The binder covered a mixed surface on a DUF3775 domain-containing protein from Clostridium gasigenes, where helices and loops presented hydrophobic side chains among many charged ones. All structures and outcomes here were computed, and none rests on a binding measurement.

Target sequence: MKKLNEIKEIVVQTIKLSDEFHRFLGNNELKEKDDIKIRYSQEDLKERRKLSGYLESFDDDTVRAVQAIMYIGRDEIYSNKTYSDETEVWAKIEEKKKTLGFETKEIEVDQMVSKSPLGDYLRLGLKLLGL

Starting binder, a 93-residue minibinder: GLKEILKLAKKVAEAVKELLEKGEEYTPPKQKYKYGRYYPFPTKTPEEAKKLLKKALKQANKVIKALEEKGSVSMKDVAKLEEVAELLGIDPY

A model of the two together, with the target as the first chain:
């Protein structure tokens, strides 16, 4: 199992890759005749694959931890709770994992990278956990 | 196309207005994604739900405004709209 600092480093890199992907999306305008289902250019797909490939390079437990941190950021923005040590932080991550399902690593990664606010959720999750 | 995005944005705006008028505790309906799985969204107090719903309404109105005034909308704003629709349990298409 990876150490908490290693998980933090993976989340920070994921945020970087997510920000890079979303910058390309912010520069694209949908106009009158565009097909919403084919909205990604080949350059967009390449950037998307950098993000998904990075996350898929880790084991299931690591991906589940990243996913839990994302949802902590999404769901607990108004929490005043503080965490005094790494044991409490891990307990929170494990608690959140229990509220989530898990199919396969690839399915979970695909779901995460499809969320446009992935980077914002992860930033908030790190902040809320004191990482 | 753009007509489908405008329809979605209007559906989101209408759903948010109804929820805000009720003033009730918000629990989003269960939502399936492509493999039939659900990600529970925690029940929110009326105050917390109100903040989230106002943000969703703002995003929906931003998309409506862009489409009606410019005839175009950024991919980022469409993706944000789709995320809000998903959180509300609205099928984006």
């Amino acid at each position: 199992m990876k150490k908490l600092n290693e998980i933090k480093e993976i989340v920070v890199q994921t945020i970087k890759l997510s920000d890079e992907f979303h910058r390309f999306l912010g520069n694209n305008e949908l106009k009158e005749k565009d097909d919403i289902k084919i909205r990604y250019s080949q350059e967009d797909l390449k950037e998307r694959r950098k993000l998904s490939g990075y996350l898929e390079s880790f084991d299931d437990d690591t991906v589940r931890a990243v996913q839990a941190i994302m949802y902590i950021g999404r769901d607990e923005i108004y929490s005043n709770k503080t965490y005094s040590d790494e044991t409490e932080v891990w307990a929170k991550i494990e608690e959140k994992k229990k509220t989530l399902g898990f199919e396969t690593k690839e399915i979970e990664v695909d779901q995460m990278v499809s969320k446009s606010p992935l980077g914002d959720y992860l930033r908030l999750g790190l902040k809320l956990l004191g990482l | 196309g753009l007509k489908e995005i405008l329809k979605l944005a209007k559906k989101v705006a209408e759903a948010v207005k109804e929820l805000l008028e009720k003033g009730e505790e918000y629990t989003p309906p269960k939502q399936k994604y492509k493999y039939g799985r659900y990600y529970p969204f925690p029940t929110k107090t009326p105050e917390e739900a109100k903040k989230l719903l106002k943000k969703a309404l703002k995003q929906a109105n931003k998309v409506i405004k862009a489409l009606e005034e410019k005839g175009s909308v950024s991919m980022k704003d469409v993706a944000k709209l789709e995320e809000v629709a998903e959180l509300l349990g609205i099928d984006p298409y």

Each candidate was made from, and compared with, the best design so far, called the parent. Mutations always refer to the binder.

## Candidate 1

The model suggested that G71->I + E86->D loosened binding relative to the parent. Loop residue G71 had grazed target L30, K31 and E32, and E86 in helix 3 had grazed target K115. No reliable pose emerged, leaving the cause unknown, and the starting design remained the parent.

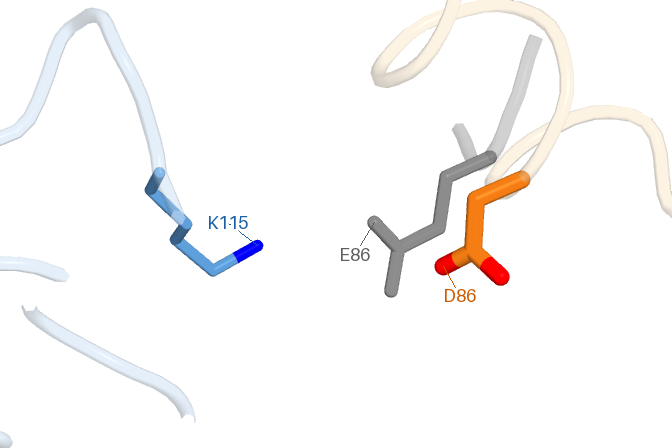
E86->D near target K115, with the variant laid onto the parent's pose (old side chain gray, new orange, target residues blue). In every panel, a dashed line is a polar contact in that particular model; the discussion ignores those that don't recur across predictions.

## Candidate 2

With M75->W, predicted target engagement was comparable to the parent's. In helix 3, methionine had packed against target L25, N28, L30 and R39. The larger indole kept these, reached target I36 and added a backbone hydrogen bond to target L25. The extra contact brought no clear advantage, and the parent was kept.

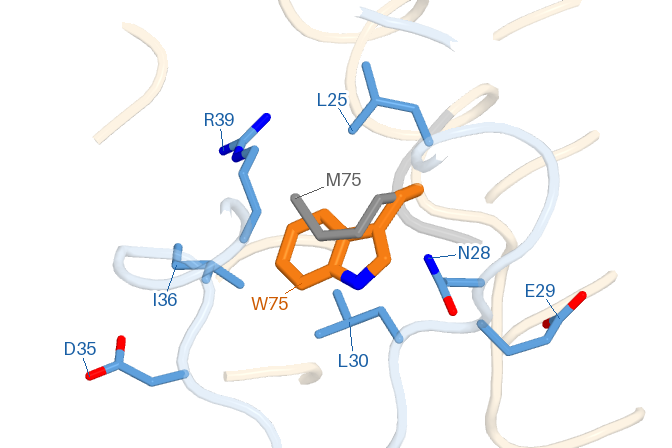
M75->W among target L25, N28, L30, I36 and R39.

## Candidate 3

K44->Y made predicted binding much stronger. The loop lysine had only brushed target D75, whereas tyrosine hydrogen-bonded to its backbone. The binder also gained backbone hydrogen bonds from Y39 to target R74 and from K76 to target L25, although L87 left target R74. A rigid ring with a polar tip may have anchored the loop better than flexible lysine. This became the parent.

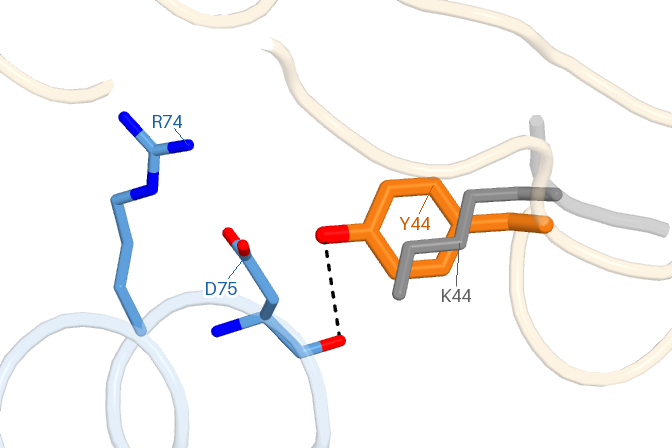
K44->Y beside target R74 and D75.

## Candidate 4

Modeling indicated that M75->W loosened binding in the new parent. Here methionine also reached target F24 and I38, which tryptophan exchanged for I36 and R39. Binder E82 gained a salt bridge to target R39, but binder E86 lost its bridge to target K115. Methionine may have fitted well enough here to make replacement costly, and it was kept.

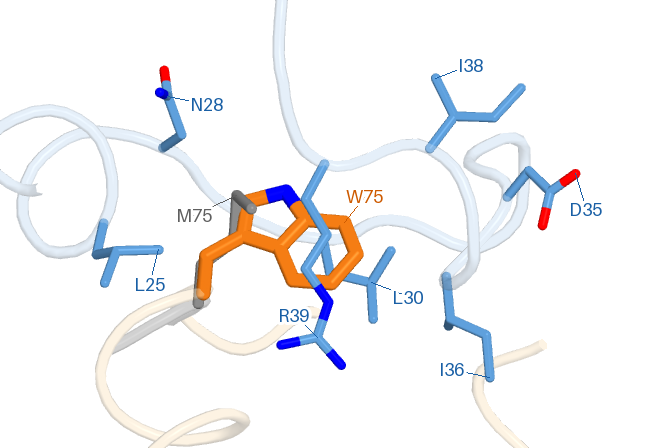
M75->W near target L25, L30, I36, I38 and R39.

## Candidate 5

F41->Y + M75->W reduced predicted engagement. Loop residue F41 had packed against target R74, which tyrosine only skimmed. Tryptophan reached target I36 and R39 but gave up F24, L25 and I38, and binder L52 left target Y78. Thinner packing plausibly explained the decline, and neither mutation was adopted.

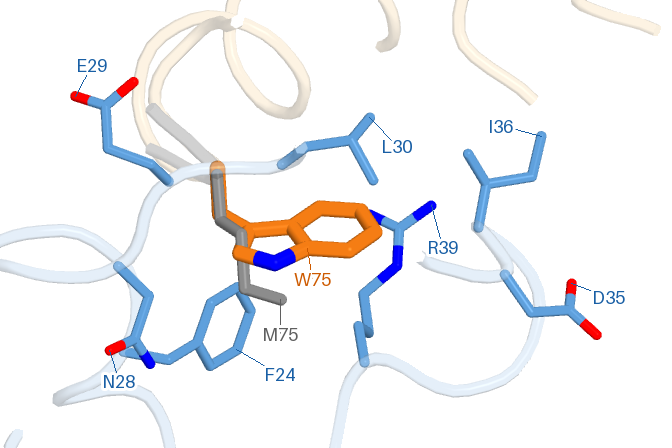
M75->W near target F24, N28, L30, I36 and R39.

## Candidate 6

F41->Y + P46->K + M75->W made predicted binding stronger. This time Y41 stayed against target R74, and W75 retained target F24 and L25 while adding I36 and R39. Only P46->K distinguished this candidate from the previous one, yet neither residue at that helix 2 position touched the target steadily. Its effect was presumably indirect, perhaps through backbone freedom. All three mutations were carried forward.

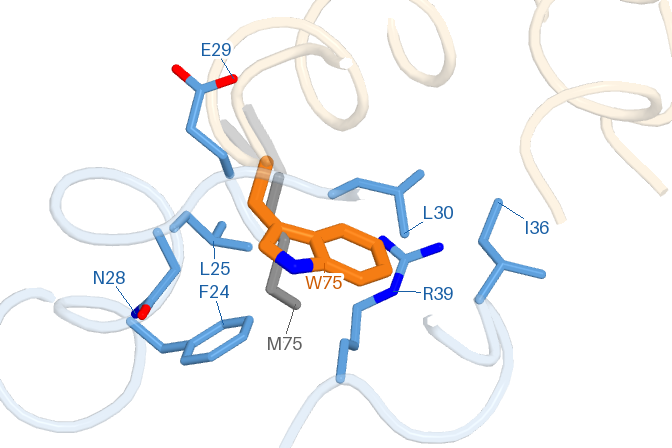
M75->W among target F24, L25, N28, L30, I36 and R39.

## Candidate 7

The modeled complex suggested that Y38->W loosened binding. The loop tyrosine had lightly touched target L100, while tryptophan found no steady partner, and binder E86 lost its salt bridge to target K115. The larger ring apparently offered nothing in return, so the parent stood.

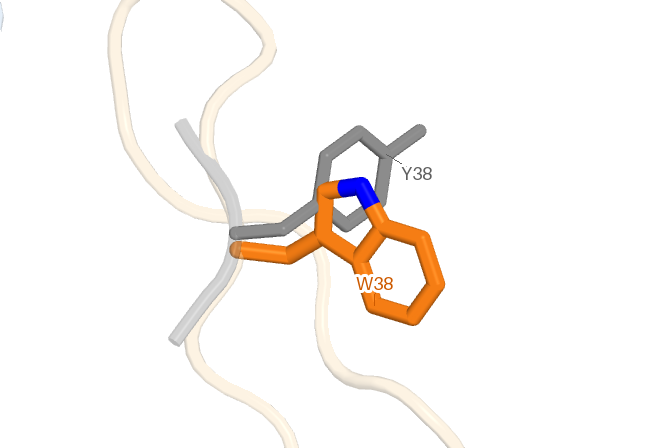
Y38->W, with no target residue close enough to be drawn.

## Candidate 8

Predicted engagement fell sharply with S74->D + E83->L. The loop aspartate put negative charge close to target E29, which serine had merely grazed. In helix 3, leucine kept glutamate's packing on target P117 but could not hydrogen-bond to target Y121. Either change could have been responsible, and both were discarded.

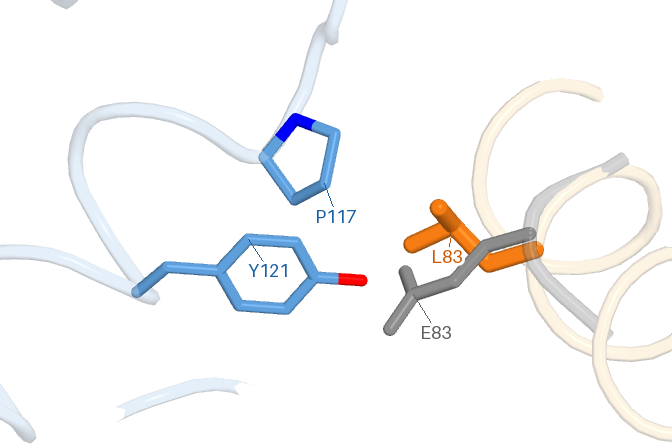
E83->L beside target P117 and Y121.

## Candidate 9

V84->A + E86->D made predicted binding stronger. Position 84 in helix 3 had no steady target contact before or after. The shorter acid at 86 formed a salt bridge with target R74 in place of K115, while binder E48 left target Y78. The new pairing may have helped, but E86->D was never tested alone and had also appeared in candidate 1. Both mutations entered the parent.

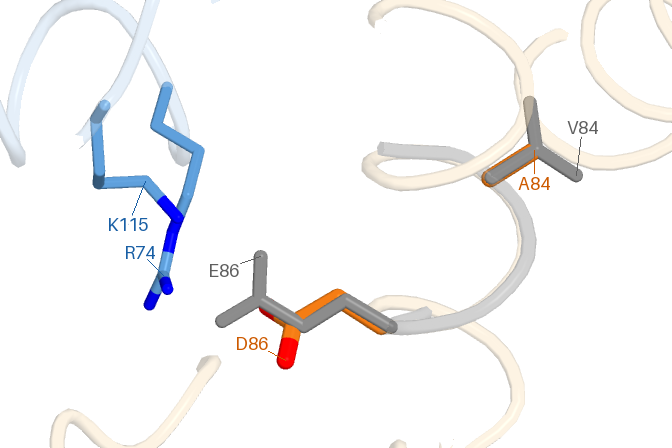
E86->D and V84->A, shown with target R74 and K115.

## Candidate 10

According to the model, P40->D loosened binding. The backbone hydrogen bond to target R74 survived, but binder R37 lost its bond to the target L100 backbone and binder E83 its salt bridge to target K115. Proline's rigidity may have helped hold the loop in place, and it was retained.

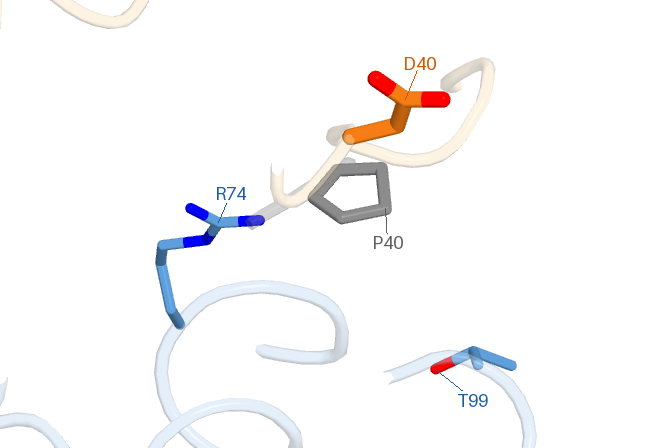
P40->D near target R74 and T99.

## Candidate 11

P42->N + V73->Y + A79->L greatly reduced predicted engagement. Asparagine gave up proline's packing on target D75, and tyrosine lost valine's backbone hydrogen bonds to target E29 and L30. Leucine in helix 3 packed against target H22 and S116, but the pose shifted, bringing binder E83 near the like-charged target D120. The added bulk may have displaced the binder. The parent was unchanged.

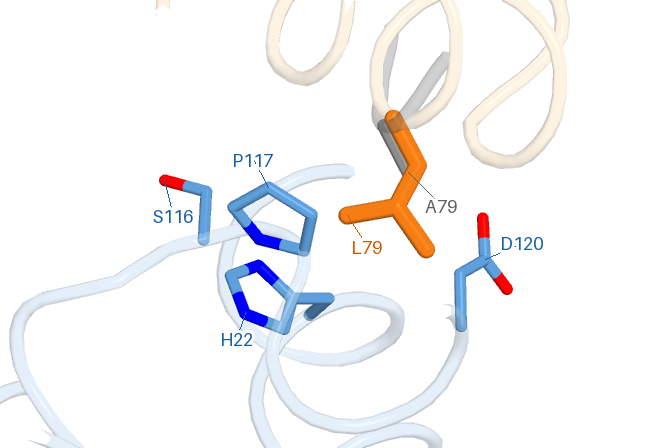
A79->L near target H22, S116, P117 and D120, with the old binder laid onto the new pose.

## Candidate 12

L2->M + K76->M made predicted binding much weaker. In helix 1, M2 kept target K31 and E32 but lost L30. M76 still packed on target L25 but lost the backbone hydrogen bond to it and the contact with target G26. Binder K34 also lost its salt bridge to target D110. The mutations' effects could not be separated, and neither was kept.

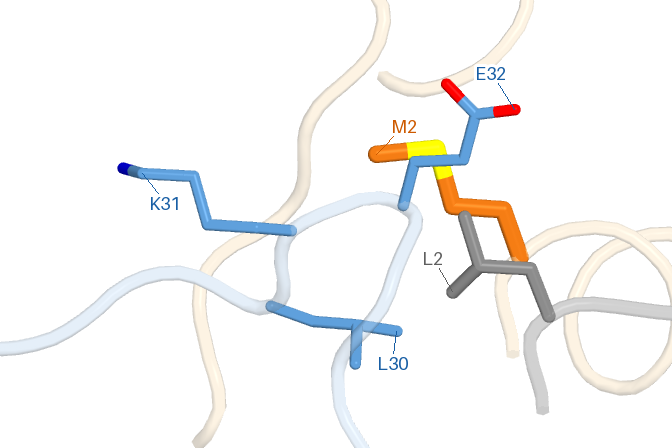
L2->M beside target L30, K31 and E32.

## Candidate 13

The model suggested that Y44->E + K51->L + E82->M loosened binding severely. The original residues had respectively hydrogen-bonded to the target D75 backbone, packed on target Y78 and formed a salt bridge with target R39. Losing these interactions was a plausible cause, but no trustworthy pose was obtained to confirm it. The parent stood.

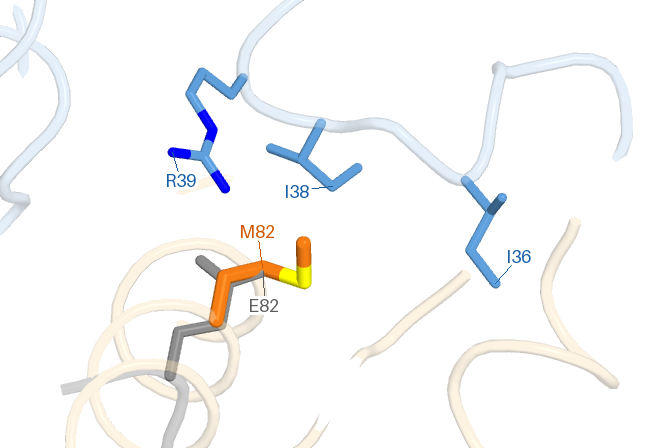
E82->M near target I36, I38 and R39.

## Candidate 14

K76->H left predicted engagement about the same. Histidine reproduced lysine's packing on target L25 and G26 and its backbone hydrogen bond to L25, suggesting that this helix 3 position did not specifically need lysine. The parent was retained.

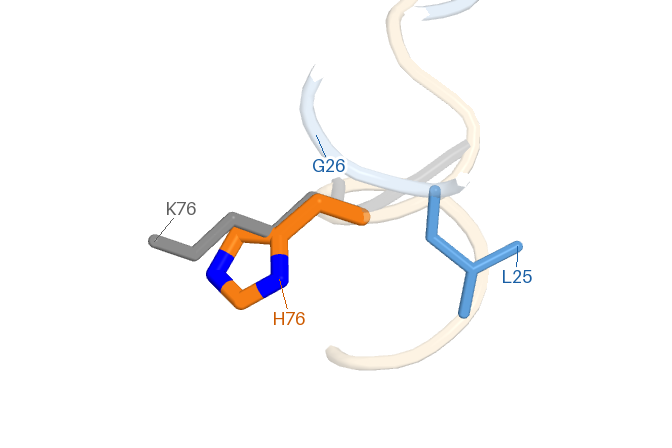
K76->H beside target L25 and G26.

## Candidate 15

I5->V + L52->V + E83->K made predicted binding much weaker. The shorter V5 in helix 1 lost packing on target I36, whereas V52 in helix 2 still met target Y78. Charge reversal at 83 traded the salt bridge to target K115 for one to D120 and removed the hydrogen bond to target Y121. Binder D86 picked up both lost partners, apparently without compensating, and binder Y39 lost its backbone bond to target R74. Nothing was carried forward.

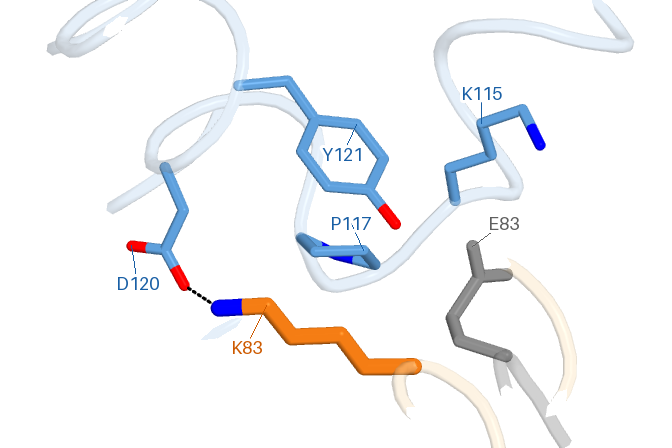
E83->K among target K115, P117, D120 and Y121.

## Candidate 16

In the modeled complex, Y33->D + S74->D loosened binding greatly. Loop residue Y33 had packed against target Q111, which aspartate hardly reached. D74 lay by target E29, and binder W75 lost target F24. Both mutations added negative charge near acidic parts of the target, a possible penalty on top of the lost packing. The parent was kept.

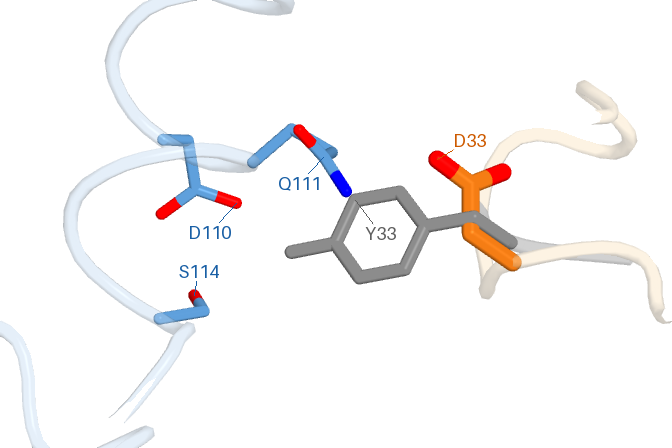
Y33->D near target D110, Q111 and S114.

## Candidate 17

Predicted engagement was greatly reduced by I5->V + K34->M. Valine packed on target L30 instead of I36, and neutral methionine forfeited lysine's salt bridge to target D110. Binder Y33 left target Q111, and binder Y39 lost its hold on target Y71 and R74, suggesting a wider disturbance of that loop. Neither mutation was retained.

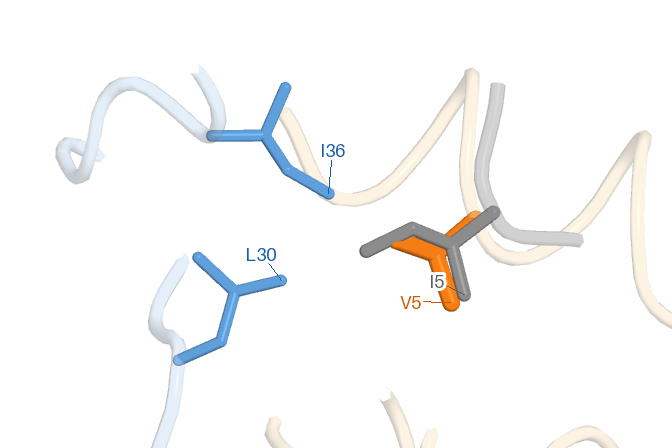
I5->V near target L30 and I36.

## Candidate 18

Y39->R + Y41->K + W75->Q made predicted binding much weaker. Arginine hydrogen-bonded to target Y71 but lost tyrosine's bonds to target R74 and E108, and lysine scarcely touched target R74. Glutamine bonded to target N28 and the R39 backbone but left target F24 and I36. The new polar contacts apparently could not replace the aromatic rings, and the parent stood.

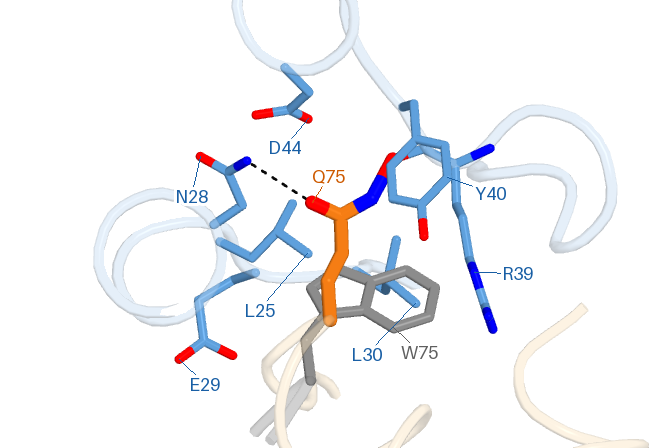
W75->Q near target L25, N28, L30 and R39.

## Final design and target preferences

Candidate 9 was the best overall, with a confidently modeled interface and predicted binding far stronger than at the start. It carried F41->Y + K44->Y + P46->K + M75->W + V84->A + E86->D.

Final sequence: GLKEILKLAKKVAEAVKELLEKGEEYTPPKQKYKYGRYYPYPTYTKEEAKKLLKKALKQANKVIKALEEKGSVSWKDVAKLEEAADLLGIDPY

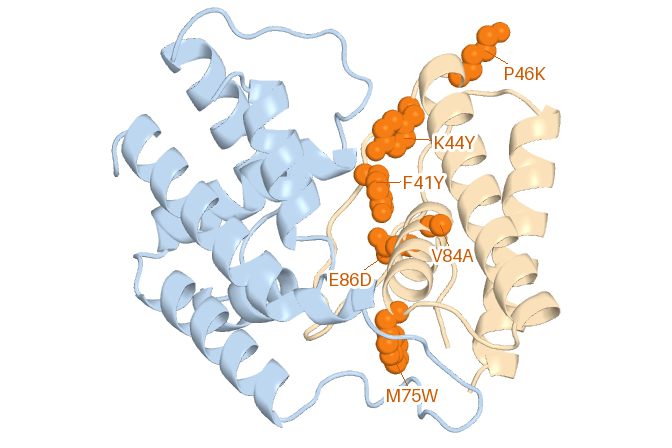
The final complex, with the target pale blue, the binder pale orange and side chains differing from the start as orange spheres.

The predictions favored a binder loop rich in rings along target Y71, R74, D75 and Q111. Tyrosine at binder position 44, bonded to the target D75 backbone, gave the clearest single gain, and proline outperformed aspartate at 40. Binder Y33, Y39, Y41 and P42 supplied further packing, although their replacements were tested only in combinations.

The target patch around F24, L25, L30 and I36 suited hydrophobic side chains at binder positions 2, 5, 73 and 75, supported by backbone hydrogen bonds. Tryptophan at 75 came with a predicted gain only alongside Y41 and K46, while 76 accepted lysine or histidine.

The favored design also matched charges: binder K34, R37 and K70 paired with target D110, E108 and E29, and binder E82, E83 and D86 with target R39, K115 and R74. The predictions disfavored tryptophan at binder position 38, and combinations that placed an acid at 74, shortened I5, removed the acid at 83, enlarged 73 and 79, or swapped interface aromatics for charged or polar side chains.